The starting design is a nanobody that sits against a helix of its target, the anaerobic benzoate catabolism transcriptional regulator from Bacillus.

Target: MASKEFGLYIKILREEKGFHSQRALSSKIGVSNATIARIERGETSASYETLCKMADVFSIDYRDLVDKQDSFEEPKEMTLHEKLKMLNEGQLRKINQLLDELLKGK

Starting nanobody: DVQLVESGGGLVQPGGSLRLSCAASGFIFSDYYVGWFRQAPGKEREFIGTINSDGNPFWYAVSEKGRFTISRDNSKNTLYLQMNSLRPEDTAVYYCARISLDDDDDGSFYWGQGTLVTVSS

In silico complex, binder last:
Amino acid sequence: MASKEFGLYIKILREEKGFHSQRALSSKIGVSNATIARIERGETSASYETLCKMADVFSIDYRDLVDKQDSFEEPKEMTLHEKLKMLNEGQLRKINQLLDELLKGK
Amino acid sequence: DVQLVESGGGLVQPGGSLRLSCAASGFIFSDYYVGWFRQAPGKEREFIGTINSDGNPFWYAVSEKGRFTISRDNSKNTLYLQMNSLRPEDTAVYYCARISLDDDDDGSFYWGQGTLVTVSS
Repeated sequence: MASKEFGLYIKILREEKGFHSQRALSSKIGVSNATIARIERGETSASYETLCKMADVFSIDYRDLVDKQDSFEEPKEMTLHEKLKMLNEGQLRKINQLLDELLKGK
Repeated sequence: DVQLVESGGGLVQPGGSLRLSCAASGFIFSDYYVGWFRQAPGKEREFIGTINSDGNPFWYAVSEKGRFTISRDNSKNTLYLQMNSLRPEDTAVYYCARISLDDDDDGSFYWGQGTLVTVSS
């Protein structure tokens, strides 16, 4: 699933690499500006091809971008129940408070 | 006008602590992600961490270091960076930034002018 965290990571990474606008990046790699915008807002996942193009212009290994996207979108090694079992009582209270706030903020 | 003004930088000895502040004005502070970056002499700008509009600091760079904590106080329009166990390699200009996820392509980042932190014996 698409992730706002990955989108933010891409926005920050392109800024660090000198691409100070979505258009600067999209023009360089040959994708639509809307594609970059949707990725950065977490509305869609970046395709394998798009990740490879980004990695090339950023001078990084594409597998680092693939791994990063996977880590934000599907942490399949642990279910919610498994994660909750690792938390102490204080941490569980904080999670429950966050859930209450999210359910009310809808 | 949008303004981000960093303060709290200075000279500190290795192992010391420092708290940076970023005073924001000219926009609705609570509507935006804000974060910290730094740039050491001769190096690329480096991301430190960001905090979302509800004050939850789950953004990846801070957890990697374990020494830095980002927080915000929306009632004071202020972003903070608590730095502990400082090392000479932490010497840099520290920048506050407003980060918009919803902008198409204009002004996604709005930068402060920076505050210098020097870690030296």

Positions are numbered sequentially along each chain, not by an antibody scheme. Binder residues Y33, W59 and L101 gather around target L8, while binder F37, F47 and F109 cover target I12. Aspartates in the binder's CDR3 loop form salt bridges with target R23 and R41. All structures and binding effects here are computed from a model's assessment of the interface, not measured.

What happens with D to E at position 104, S to D at 108 and F to T at 109?

Prediction: The modelled interaction gets weaker. Binder D104 previously paired with target R41, S108 hydrogen-bonded to target K11, and F109 lay against target K11, I12 and E15. Losing the ring may matter, but the variant has no reliable placement to inspect.

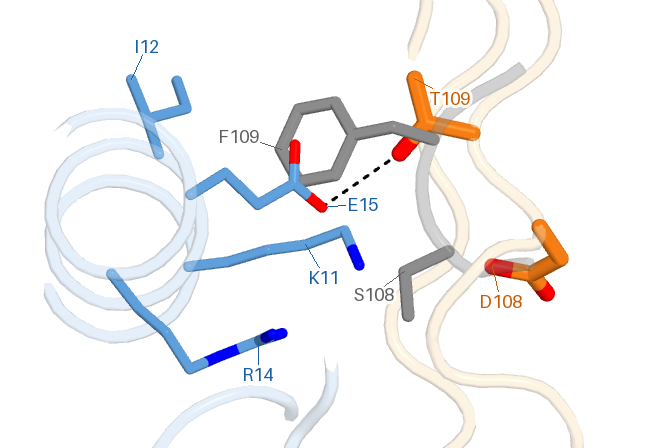
F to T at 109 and S to D at 108 near target K11, I12 and E15, with old side chains gray, new ones orange and target residues blue. Here and below, any dashes link polar atoms that lie close in one sampled model; the text follows the consensus of the predictions, so the two can differ.

How about Y to F at position 33, W to N at 59 and S to G at 108?

Prediction: The design ranks about the same, so the baseline stays. Binder F33 still meets target L8, but N59 does not. In a shifted pose, the backbone of binder G107 takes over the hydrogen bond to target K11, perhaps compensating for the lost serine.

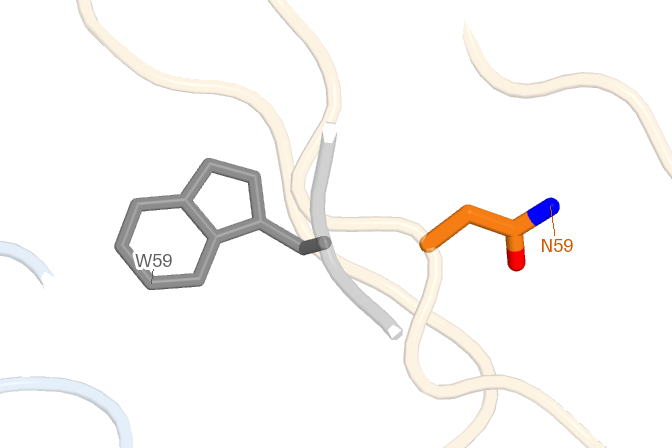
W to N at 59, with the old binder overlaid on the new pose.

What do S to T at position 100 and D to R at 102 do?

Prediction: Binding is expected to hold level, and neither is kept. Position 100 loses its backbone hydrogen bond to target K11. Position 102 goes from grazing target R41 to grazing K11, which may be why reversing its charge matters little.

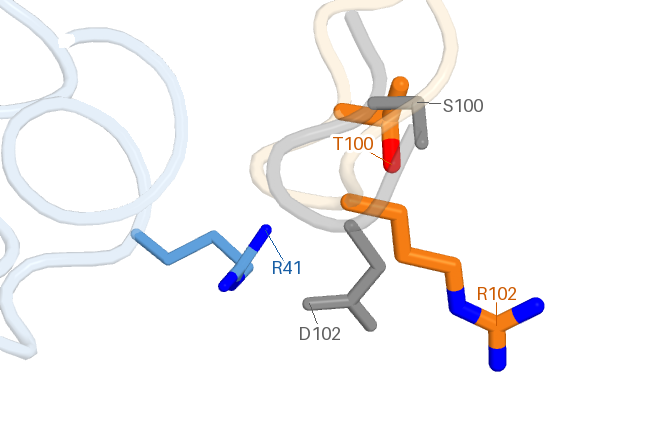
S to T at 100 and D to R at 102, with target R41.

What follows from S to E at position 100, D to F at 102 and F to W at 109?

Prediction: This trial ranks worse. The model cannot settle on a placement. Tryptophan may be too bulky for the spot F109 occupied beside target K11, I12 and E15, though the other changes could also be responsible.

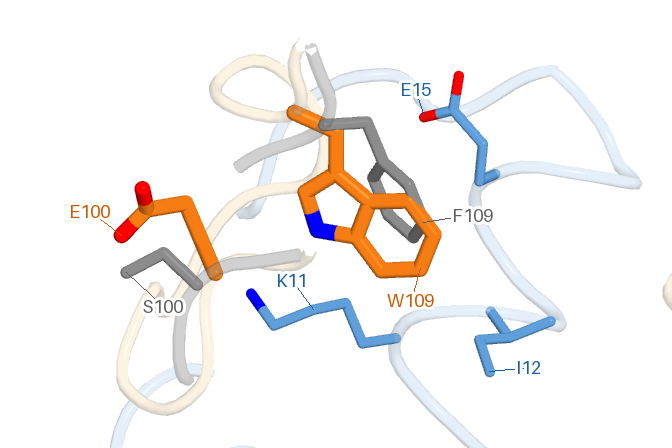
F to W at 109 and S to E at 100, overlaid on the earlier pose beside target K11, I12 and E15.

And I to V at position 99 with F to N at 109?

Prediction: The pair is expected to hurt. Binder I99 only brushed target L8 and K11, so swapping the well-packed F109 for a small polar amide seems the likelier cause. The new contacts are too uncertain to confirm this.

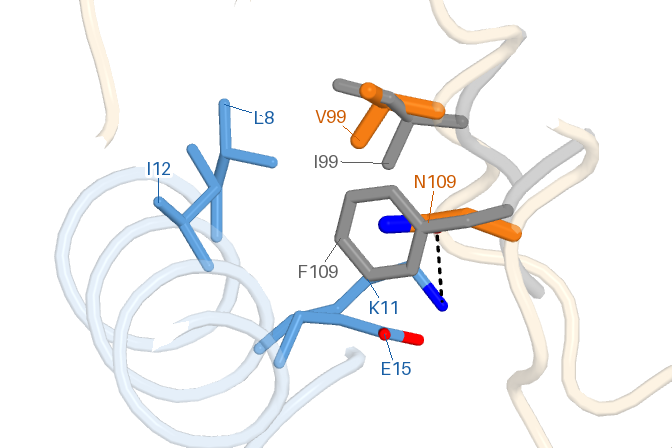
F to N at 109 and I to V at 99, near target L8, K11, I12 and E15.

How do S to G at position 53, W to Y at 59 and L to S at 101 fare?

Prediction: They come out ahead and become the baseline. The nanobody repositions, with Y59 resting on target Y9 where W59 met L8. Binder D106 gains hydrogen bonds to target S21, Q22 and R23. Binder S101 leaves target L8, S108 loses its hydrogen bond to target K11, and position 53 remains out of steady contact. No single change can take the credit.

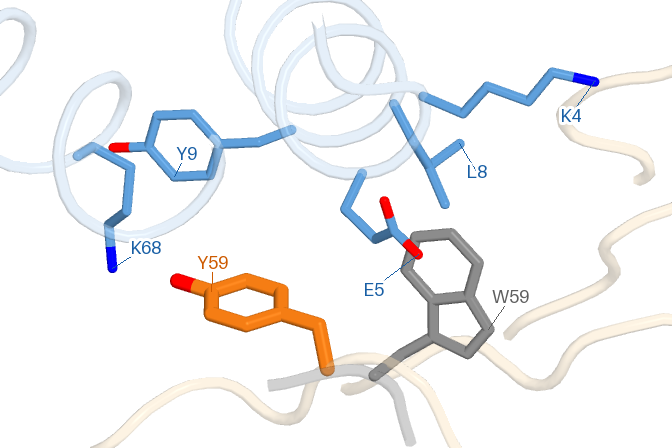
W to Y at 59, with target residues including L8 and Y9.

What about Y to T at position 59 alone?

Prediction: The ranking is essentially unchanged, and Y59 stays. Threonine gives up the contact with target Y9, and binder D106 loses its new hydrogen bonds, suggesting that neither feature is essential.

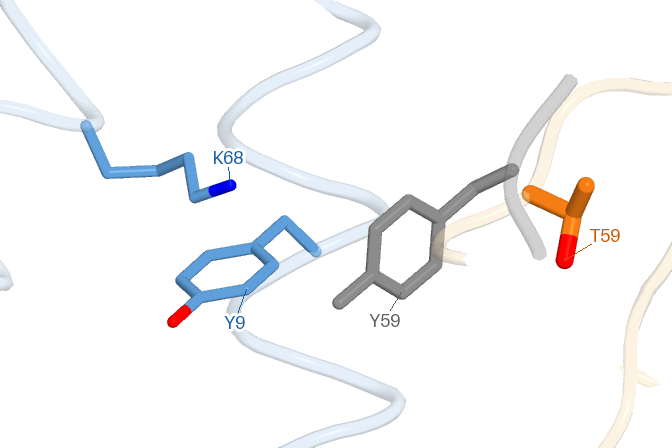
Y to T at 59, with target Y9 and K68.

Does N to R at position 56 make a difference?

Prediction: It is predicted to improve binding and joins the baseline. Neither side chain touches the target consistently in these models. Binder D106 gains packing against target R23 while binder F109 loses it against target I12, so the contacts offer no clear explanation.

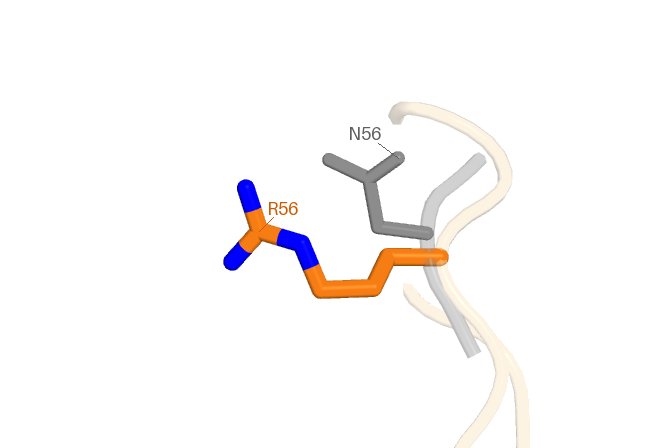
N to R at 56, with no target residue near enough to draw.

What comes of I to R at position 99 and D to A at 102?

Prediction: The modelled interaction gets much weaker. No dependable pose emerges. Alanine cannot make the salt bridge that binder D102 has with target K4 in the baseline, and arginine at 99 would bring a long, positive side chain near target L8 and K11. Both plausibly suit this lysine-bearing surface poorly.

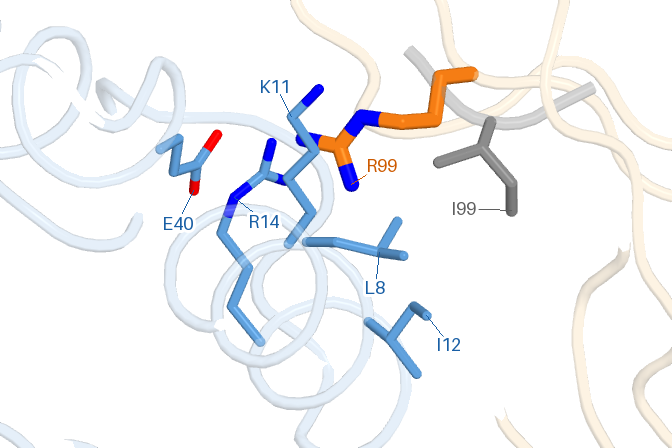
I to R at 99, overlaid on the earlier pose near target L8, K11 and I12.

Where do I to T at position 28 and F to V at 58 lead?

Prediction: The design ranks better, and both are carried forward. Binder F58 had no stable contact, whereas V58 nestles against target E5 and L8. The pose moves, bringing binder Y33, T50 and P57 against target K4, I12 and M86 respectively, at the cost of some CDR3 contacts. Position 28 stays off the interface, so the compact valine is the likelier contributor, though this trial does not isolate it.

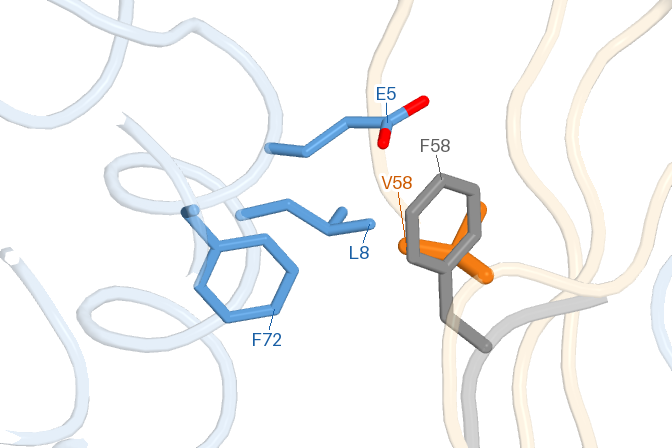
F to V at 58 near target E5, L8 and F72, with the old binder overlaid on the new pose.

What is the effect of Y to E at position 33 with P to W at 57?

Prediction: The variant falls far behind. Binder Y33 lay across target K4, E5 and L8, and P57 against target M86. Glutamate may be repelled by target E5 and tryptophan may crowd M86, but there is no trustworthy pose to check.

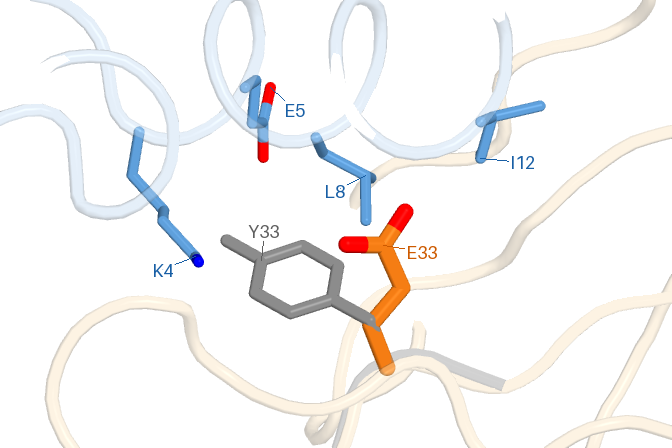
Y to E at 33, overlaid on the earlier pose beside target K4, E5 and L8.

How about D to S at position 54 with P to V at 57?

Prediction: These are expected to hurt badly. Binder D54 had a backbone hydrogen bond to target N88, and P57 touched target M86. Neither replacement holds a contact, and the shifted nanobody also loses packing on target K4, E5 and I12.

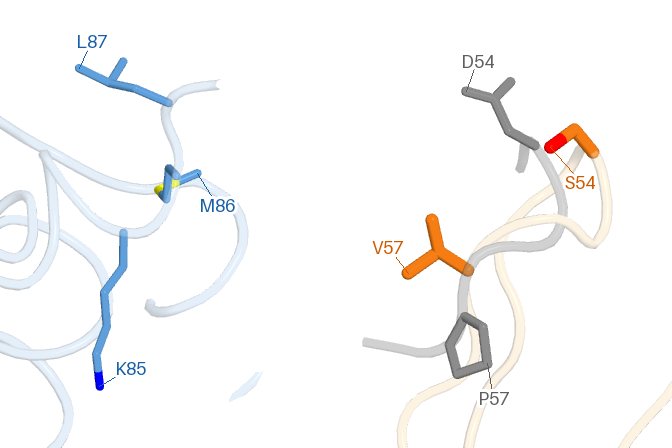
P to V at 57 and D to S at 54, near target K85, M86 and L87.

And P to V at position 57 by itself?

Prediction: It ranks far worse, even with D54 intact. The contact with target M86 disappears, as do those of binder Y33, T50 and V58 with target K4, I12 and E5. Valine is also small and nonpolar, so proline's ring and its restraint on the backbone probably matter.

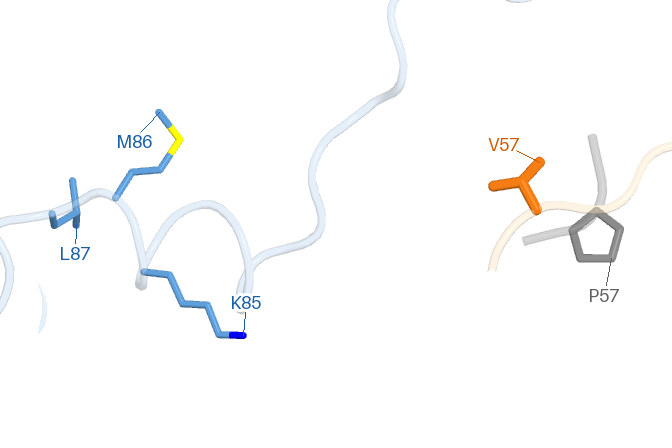
P to V at 57 alone, near target K85, M86 and L87.

What does V to A at position 58 do?

Prediction: It is predicted to impair binding severely. Alanine loses valine's hold on target E5 and L8, and as the pose slips, binder P57 leaves target M86. Since phenylalanine also failed to make steady contact here, the site seems to suit an intermediate size.

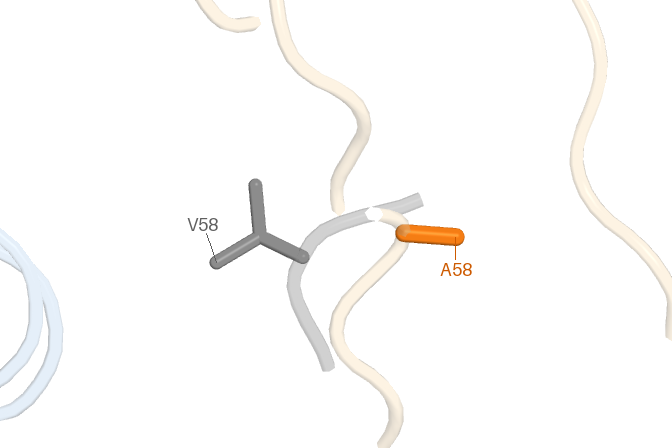
V to A at 58, with the old binder overlaid on the new pose.

How do Y to W at position 33 and R to V at 56 compare with the baseline?

Prediction: They come out behind. Binder W33 keeps target L8 but misses K4 and E5. In the baseline pose, binder R56 forms a salt bridge with target E5 and leans on M86, and the short, uncharged valine does neither. Either loss could explain the result.

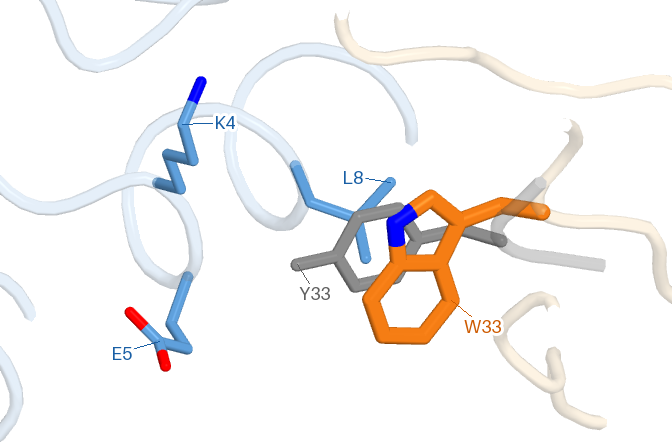
Y to W at 33, with target K4, E5 and L8.

What happens with F to Y at position 109?

Prediction: Modelled binding weakens sharply. The tyrosine hydrogen-bonds to the backbone of target K11 and I12 but no longer packs against I12. The nanobody shifts, losing packing on target K4, K85 and M86. Accommodating one extra hydroxyl apparently costs more than the new bonds return.

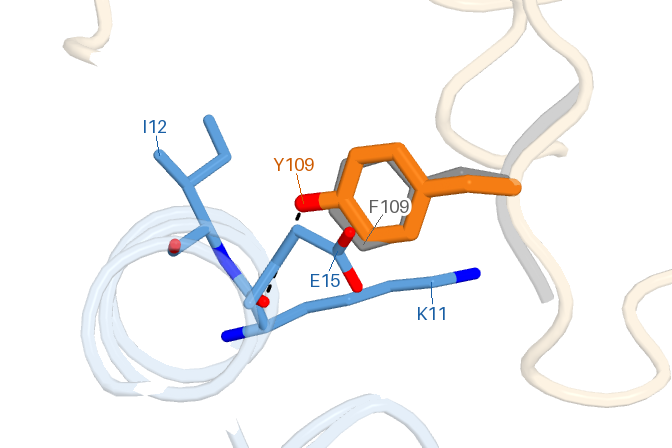
F to Y at 109, with target K11, I12 and E15.

The best design overall carries I to T at position 28, S to G at 53, N to R at 56, F to V at 58, W to Y at 59 and L to S at 101. It ranks far better than the start, and its interface is predicted with confidence.

Final nanobody: DVQLVESGGGLVQPGGSLRLSCAASGFTFSDYYVGWFRQAPGKEREFIGTINGDGRPVYYAVSEKGRFTISRDNSKNTLYLQMNSLRPEDTAVYYCARISSDDDDDGSFYWGQGTLVTVSS

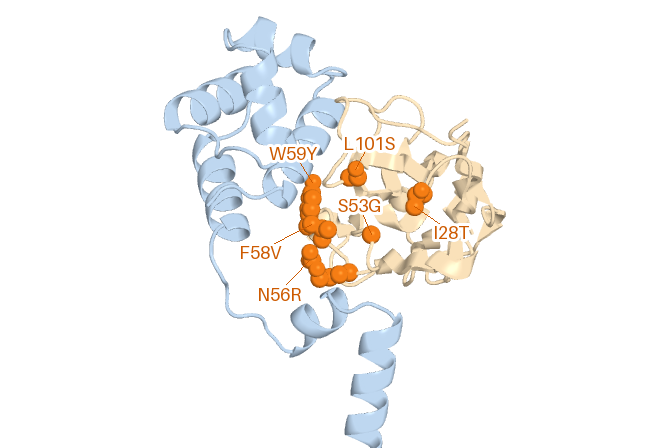
The final complex, with the target pale blue, the binder pale orange and the changed side chains as orange spheres.

The predictions favor a binder that covers target L8 and I12 with nonpolar side chains while its CDR2 loop reaches target M86. The clearest evidence, from single changes, supports a rigid proline at binder position 57, a compact valine at 58, phenylalanine at 109 and arginine at 56, which in the final model pairs with target E5. Grouped changes suggest, less firmly, keeping an aromatic no larger than tyrosine at 33 and a nonpolar residue at 99. Position 59 looks more forgiving, at least in the earlier poses.

The models argue against replacing P57, shrinking V58 or adding a hydroxyl to F109, and probably against putting charge at 33 or 99. A new hydrogen bond is not expected to help if it pulls the surrounding packing apart.